Engineer: The target is a bacterial methyltransferase domain-containing protein, possibly just one domain of it, and the binder is a nanobody.

Target sequence: MATLEFGEEGARQVERTYATPDVVAQRAQVLALLAPQAGERVLDIGSGPGYLAESIADAVGPTGAVHGLDPSEAMNALAKARCTSRPWVHIQ

Starting nanobody: QVQLVESGGGLVQAGGSLRLSCAASGSIFDIYAEGWYRQAPGKQRELVAAIYKSGYIYYADSVKGRFTLSRDNAKNTVYLQMNSLKPEDTAVYYCNVRSIRDYWGQGTQVTVSS

Structure prediction before any mutation:
């Protein structure tokens, strides 16, 4: 029981970790390599709390799409909340 | 090293207006989106308004019709005109530029008194 409830707390902790300077820098390197272009459709496997999906969504813009996949329901909930203002993002 | 500098925040009575400005200290290339986030005490940061490379402009439902985002390309400055301000708009407002790197300003306080 504690492990399952820790899963939601663990998801919040992962979300905080994704906002740290080192992880932010790693995400920038990923974006530079991916080089998403306006109108592109991108699949983000292991989208977690949605930081990369959000960044890709801004790069491809509303004429493109981002599909985020993560096996964790707790992560998907965080990602959906983060990306709610971007209807071209689809979290599953 | 590029810095974003916000200005125009302050204290205003409900129903009043403020205009926020965000100027970059240097050039940022390949901008995907520019806009404003806000964070009220005890709340998560939320996107208020953003303009995308395509020209599409997003507004949060809570500010639609009251806030207007615009950009002056000659001055490399983004503006947020905030009209009909409500106490619920009280927050620190952050300028954000999304490119390969994510740029944030230091924030400017907006306080709306009833």
């Amino acid at each position: 029981m504690a492990t399952l409830e820790f899963g939601e707390e663990g998801a919040r902790q992962v979300e905080r970790t994704y906002a740290t300077p080192d992880v932010v820098a790693q995400r920038a390197q990923v974006l530079a390599l991916l080089a998403p272009q306006a109108g592109e459709r991108v699949l983000d496997i292991g989208s977690g709390p949605g930081y990369l999906a959000e960044s890709i969504a801004d790069a491809v813009g509303p004429t493109g799409a981002v599909h985020g996949l993560d096996p964790s329901e707790a992560m998907n909930a965080l990602a959906k909340a983060r990306c709610t203002s971007r209807p071209w993002v689809h979290i599953q | 090293q590029v810095q974003l500098v916000e200005s125009g925040g302050g204290l205003v009575q409900a129903g009043g207006s403020l205009r926020l400005s965000c100027a970059a200290s240097g050039s940022i290339f390949d901008i995907y989106a520019e806009g404003w986030y806000r964070q009220a005490p005890g709340k998560q940061r939320e996107l208020v308004a953003a303009i995308y490379k395509s020209g599409y402009i997003y507004y949060a439902d809570s500010v639609k019709g009251r806030f207007t985002l615009s950009r002056d390309n000659a001055k490399n400055t983004v503006y947020l005109q905030m009209n009909s301000l409500k106490p619920e708009d009280t927050a620190v407002y952050y300028c954000n530029v999304r490119s390969i790197r994510d740029y944030w300003g230091q924030g400017t306080q907006v306080t709306v008194s009833s």

Which site are we looking at?

Analyst: A mostly helical surface of the target, including Val24, Ala28, Leu31, Glu54, Ser55, Asp58 and Ala59, together with loop residues such as Pro36, Pro62, Ser85, Arg86 and Trp88. Numbering runs sequentially along each chain, with no antibody scheme. All structures and binding effects here are computed predictions, not laboratory measurements. Each trial is compared with the reference, meaning the best design so far.

Engineer: The first swap is R98Y, in the binder's CDR3. What does Arg98 touch, and how does tyrosine fare?

Analyst: The starting design has no reliable placement on the target, so Arg98 has no known partners. The variant ranks lower. Its placement is uncertain too, leaving no contacts to explain the drop.

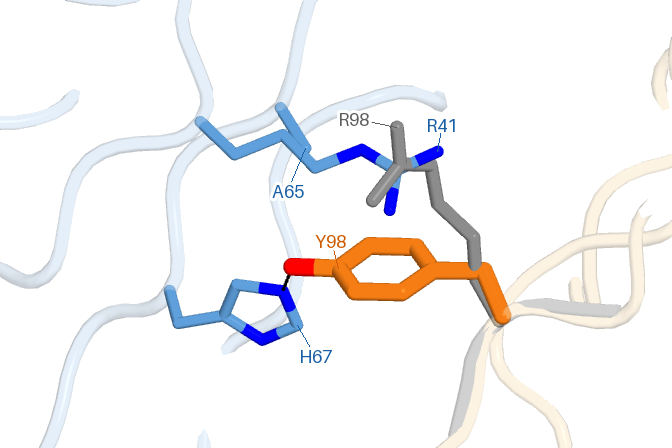
R98Y, with the old binder laid onto the new pose, shows the old side chain in gray, the new in orange and target Arg41, Ala65 and His67 in blue. Only one of the repeated predictions is pictured each time, with dashes for its possible hydrogen bonds; some don't hold up in repeat predictions, and the text doesn't count them.

Engineer: What about K53R in CDR2, where Lys53 likewise has no assignable contacts?

Analyst: It ranks far higher and becomes the reference. The nanobody now has a credible pose, with Arg53 hydrogen-bonding to the backbone of target Pro36 and Ala59 and resting against Ala59. Both residues are positive, so the gain probably comes from arginine's broad guanidinium group, which can bridge backbone carbonyls more readily than lysine's amine.

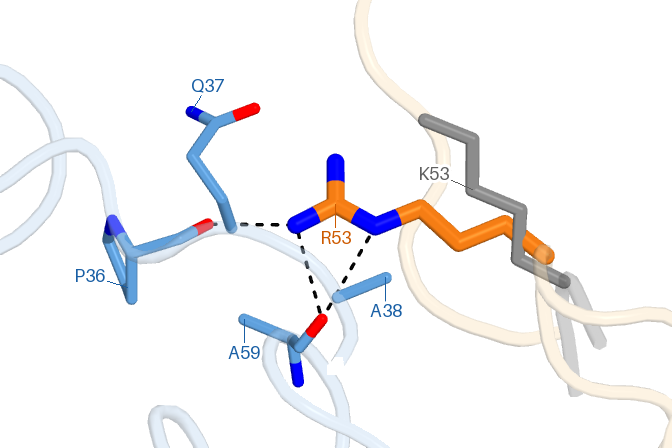
K53R is shown with target Pro36, Gln37, Ala38 and Ala59.

Engineer: In CDR1, Ala33 sits against target Asp58. What does A33L do?

Analyst: The design ranks lower. Leucine still touches Asp58 but finds no new partner, and its greasy bulk may be unwelcome beside a carboxylate.

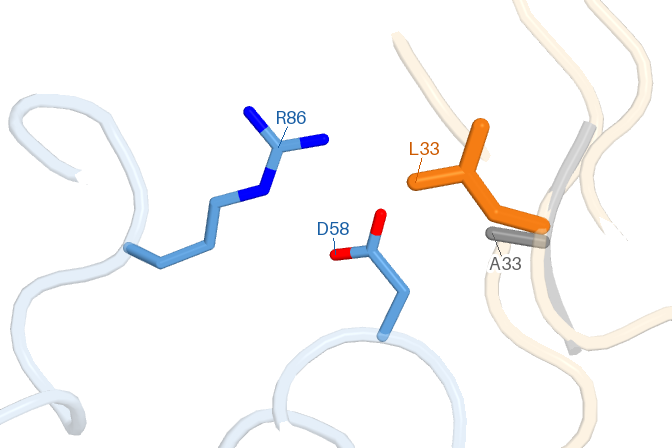
A33L is shown with target Asp58 and Arg86.

Engineer: Its neighbour Tyr32 lies against target Asp58 and Ala59. How does Y32I compare?

Analyst: It is predicted to be very damaging, and the pose becomes uncertain. A short, branched side chain probably cannot cover the helix as the flat ring does.

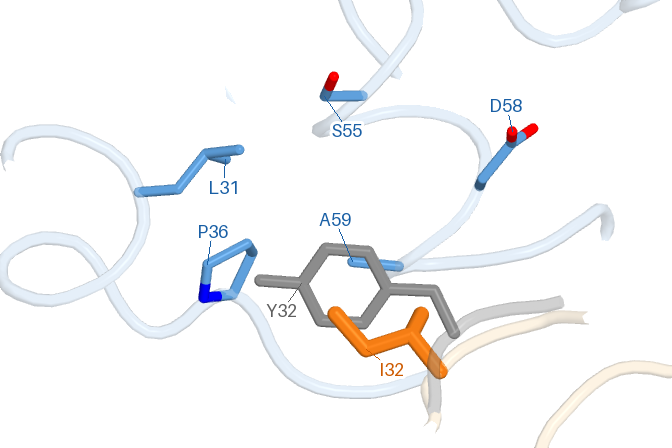
Y32I is shown with target Leu31, Pro36, Ser55, Asp58 and Ala59.

Engineer: Tyr52 in CDR2 contacts target Asp58, Pro62 and Trp88. What happens with Y52I?

Analyst: That ranks far lower, with no dependable placement. Aromatic rings fit well against proline and tryptophan, and isoleucine may be unable to span these partners.

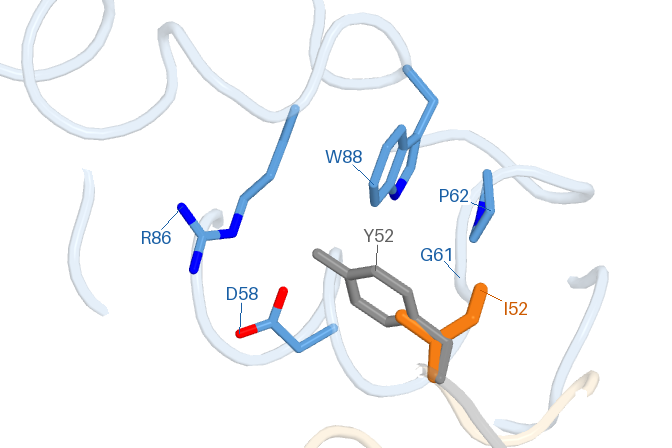
Y52I, laid onto the earlier pose, is shown with target Asp58, Pro62 and Trp88.

Engineer: Arg53 bonds to the target backbone at Pro36 and Ala59. And with R53G?

Analyst: The prediction is severely damaging, and the binder's position is no longer clear. Glycine has no side chain to make those bonds, which may be anchoring the loop.

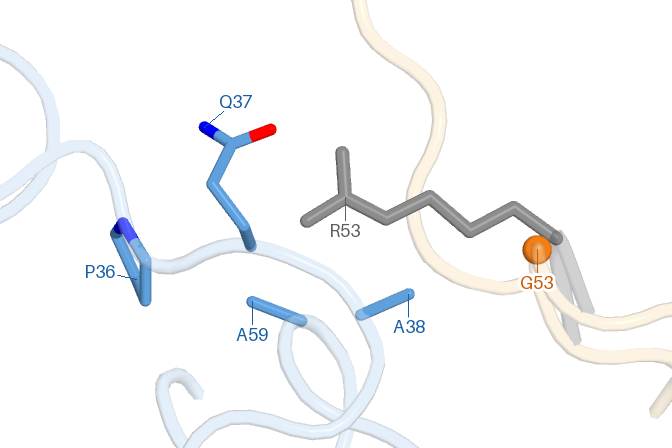
R53G, laid onto the earlier pose, is shown with target Pro36 and Ala59.

Engineer: Arg53 also leans on target Ala59. How does a hydrophobic swap, R53I, fare?

Analyst: It ranks much lower and yields no trustworthy pose. Isoleucine offers nonpolar surface but no side-chain donor, which suggests the hydrogen bonds matter more.

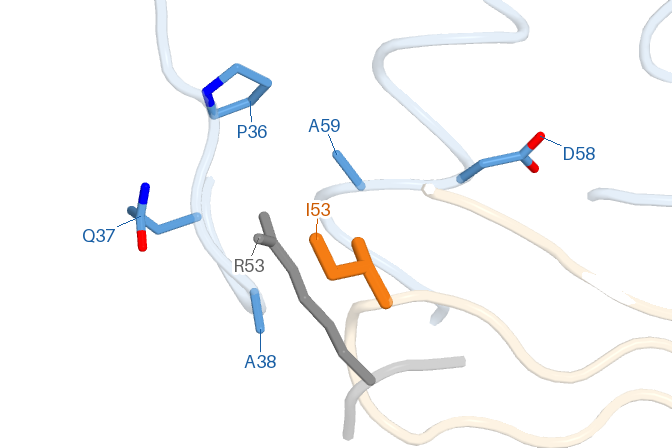
R53I is shown with target Pro36, Ala38 and Ala59.

Engineer: Y52L puts leucine where the ring meets target Asp58, Pro62 and Trp88. What comes of it?

Analyst: This is predicted to be highly damaging, leaving the placement unresolved. Moving the branch farther out than in isoleucine apparently does not replace the ring.

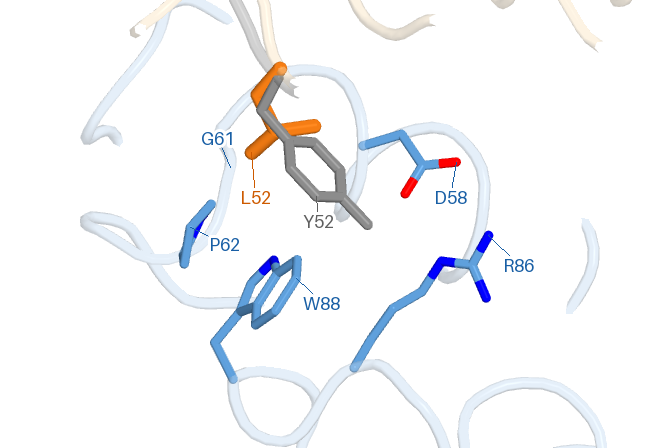
Y52L, laid onto the earlier pose, is shown with target Asp58, Pro62 and Trp88.

Engineer: How about Y32M, a flexible chain where tyrosine meets target Asp58 and Ala59?

Analyst: The variant ranks far lower and cannot be placed with confidence. With methionine and isoleucine both falling short, hydrophobicity alone seems insufficient here.

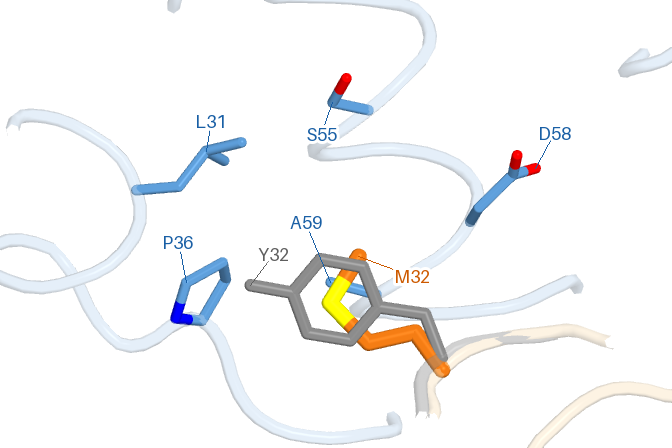
Y32M, laid onto the earlier pose, is shown with target Ser55, Asp58 and Ala59.

Engineer: In the reference, Arg98 lies against target Glu54 and Asp58 and forms salt bridges with them, though it is also near the like charge of target Arg86. What does R98Q do?

Analyst: It is predicted to be strongly damaging, and no reliable pose remains. Neutral glutamine would avoid the repulsion but give up the salt bridges, which seem to be worth much more.

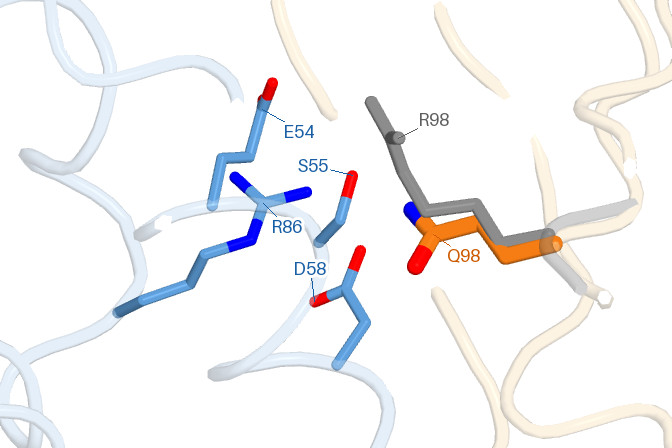
R98Q, laid onto the earlier pose, is shown with target Glu54, Asp58 and Arg86.

Engineer: The binder's Tyr58, in CDR2, rests on target Ser85. What about Y58F?

Analyst: It ranks lower. Phenylalanine only grazes Ser85, so the hydroxyl may help maintain that contact, although no hydrogen bond is evident.

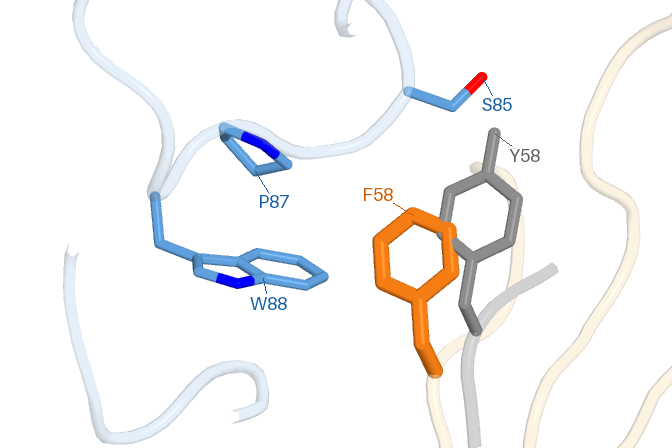
Y58F is shown with target Ser85, Pro87 and Trp88.

Engineer: R53S puts a small polar residue where arginine bonds to target Pro36 and Ala59. How does it rank?

Analyst: Far lower, with an uncertain pose. Serine can donate a hydrogen bond, but it is probably too short to reach that backbone.

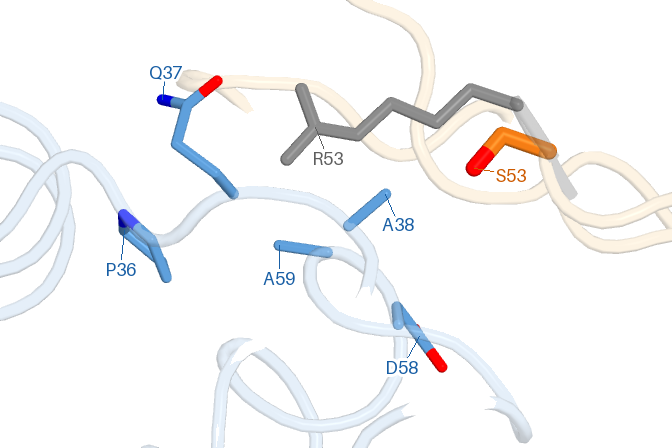
R53S is shown with target Pro36, Ala38 and Ala59.

Engineer: And Y52V, replacing the tyrosine against target Asp58, Pro62 and Trp88?

Analyst: Valine is predicted to be very damaging, and the model cannot settle on a placement. Like isoleucine and leucine, it probably lacks the breadth this patch needs.

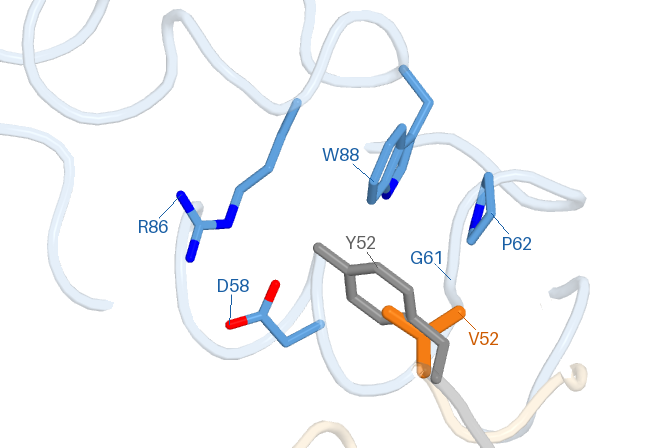
Y52V, laid onto the earlier pose, is shown with target Asp58, Pro62 and Trp88.

Engineer: R53M keeps a long chain where arginine reaches the target backbone at Pro36 and Ala59. What is the outcome?

Analyst: It ranks much lower, without a convincing pose. Taken with lysine and serine, this suggests that length, charge or a donor alone is not enough, and that the guanidinium geometry matters.

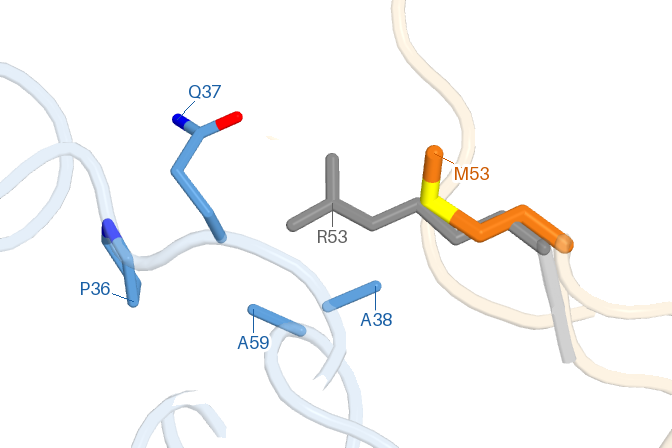
R53M is shown with target Pro36, Gln37, Ala38 and Ala59.

Engineer: Back at Ala33, which touches target Asp58, what does A33I give?

Analyst: A design that ranks far lower and has no clear placement. Isoleucine branches close to the backbone, so it may crowd this spot more than leucine does.

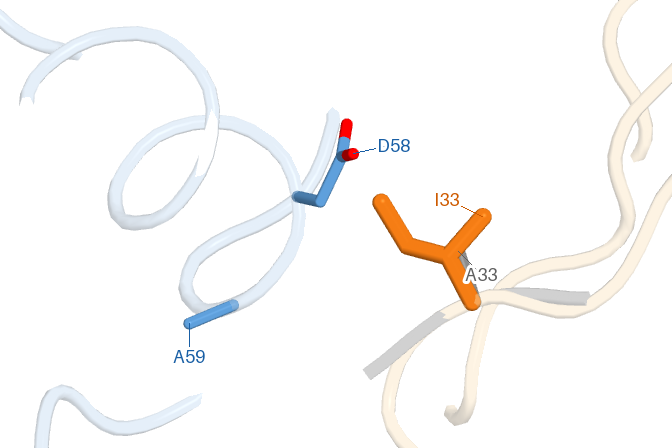
A33I, laid onto the earlier pose, is shown with target Asp58 and Ala59.

Engineer: And A33S, at that same contact with target Asp58?

Analyst: This is predicted to be advantageous and joins K53R in the reference. Ser33 keeps the contact and adds a hydrogen bond to Asp58, so a small donor seems to suit the carboxylate. The binder's Tyr32 also gains contact with target Leu31 and Ser55, and its Arg98 with Ser55, suggesting a snugger fit.

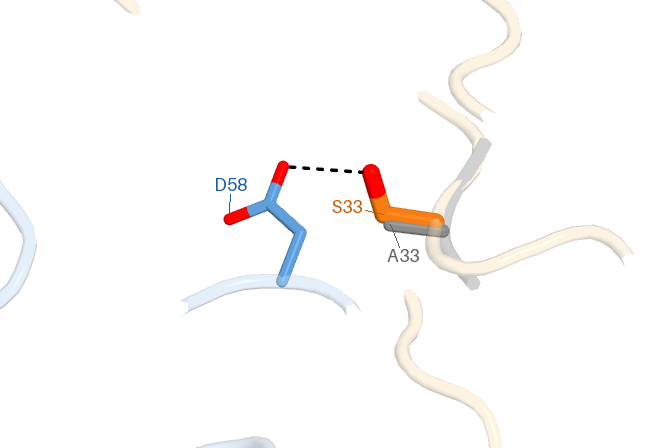
A33S is shown with target Asp58.

Engineer: In this reference, Arg53 still bonds to the target backbone at Pro36 and Ala59. How does R53I fare with Ser33 present?

Analyst: It ranks far lower. This time a pose is retained, but isoleucine merely brushes target Ala38 and Ala59 and the backbone bonds are gone. Ser33 may help hold the binder in place without making up for them.

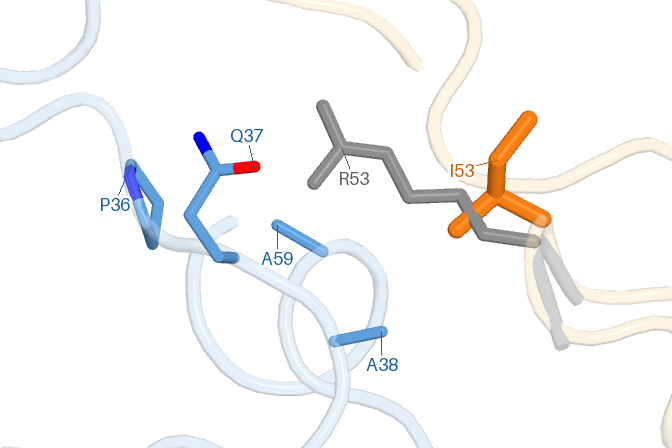
R53I is shown with target Pro36, Ala38 and Ala59.

Engineer: Arg101 in CDR3 touches target Ala28. What happens with R101Y?

Analyst: The design ranks higher, and the swap is carried into the reference. Tyr101 keeps Ala28 and also reaches target Val24. This stretch of helix is nonpolar, so a ring probably suits it better than a charge with no partner.

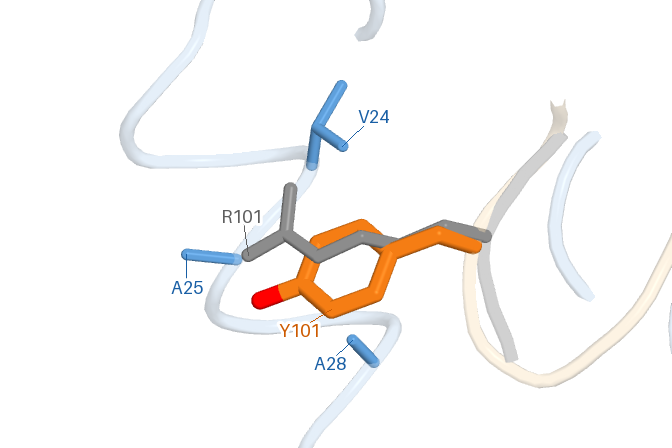
R101Y is shown with target Val24, Ala25 and Ala28.

Engineer: Ser33 touches and hydrogen-bonds to target Asp58. What does S33R do?

Analyst: It ranks lower. Arg33 forms a salt bridge with Asp58 but comes near the positive target Arg86. The binder's Tyr52 gains contact with target Gly61, while its Tyr32 loses Leu31, Leu47 loses Ser85 and Arg98 loses Ser55. Repulsion and a bulk-driven shift may outweigh the new salt bridge.

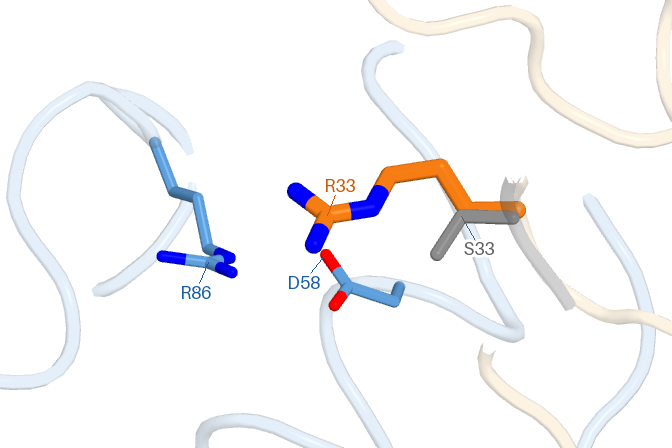
S33R is shown with target Asp58 and Arg86.

Engineer: Which design is best overall?

Analyst: The one carrying K53R, A33S and R101Y. It ranks far higher than the start and has a confidently predicted interface, though whether it really binds is unknown.

Final nanobody: QVQLVESGGGLVQAGGSLRLSCAASGSIFDIYSEGWYRQAPGKQRELVAAIYRSGYIYYADSVKGRFTLSRDNAKNTVYLQMNSLKPEDTAVYYCNVRSIYDYWGQGTQVTVSS

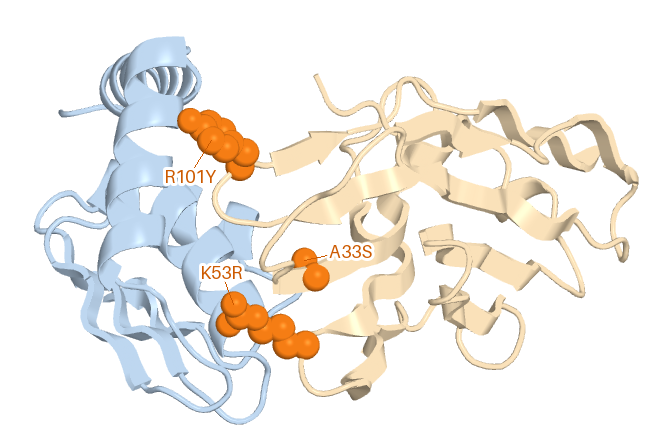
The whole final complex is shown with the target pale blue, the binder pale orange and the side chains that differ from the start as orange spheres.

Engineer: So what does this target want from a binder?

Analyst: The predictions favor a binder built around target Asp58, which is touched by the nanobody's Tyr32, Ser33, Tyr52 and Arg98. Position 33 does best with a small hydrogen-bond donor. Position 98 favors a positive side chain that pairs with target Glu54 and Asp58, while position 53 favors arginine, reaching the target backbone at Pro36 and Ala59.

Tyrosine is preferred at binder position 32, over target Leu31, Ser55 and Ala59, at 52, beside Trp88, and at 101, on the nonpolar Val24 and Ala28. The binder's Tyr58 also does better with its hydroxyl. Other modelled contacts go untested by any swap: binder Tyr37 hydrogen-bonds to target Arg86, Leu47 meets Ser85, Tyr56 meets Pro62, and Ile100 lies on Ala28 and Leu31.

The predictions argue against aliphatic replacements for the rings at 32 and 52, giving up arginine at 53 or the charge at 98, and bulk at 33, even when it brings a salt bridge.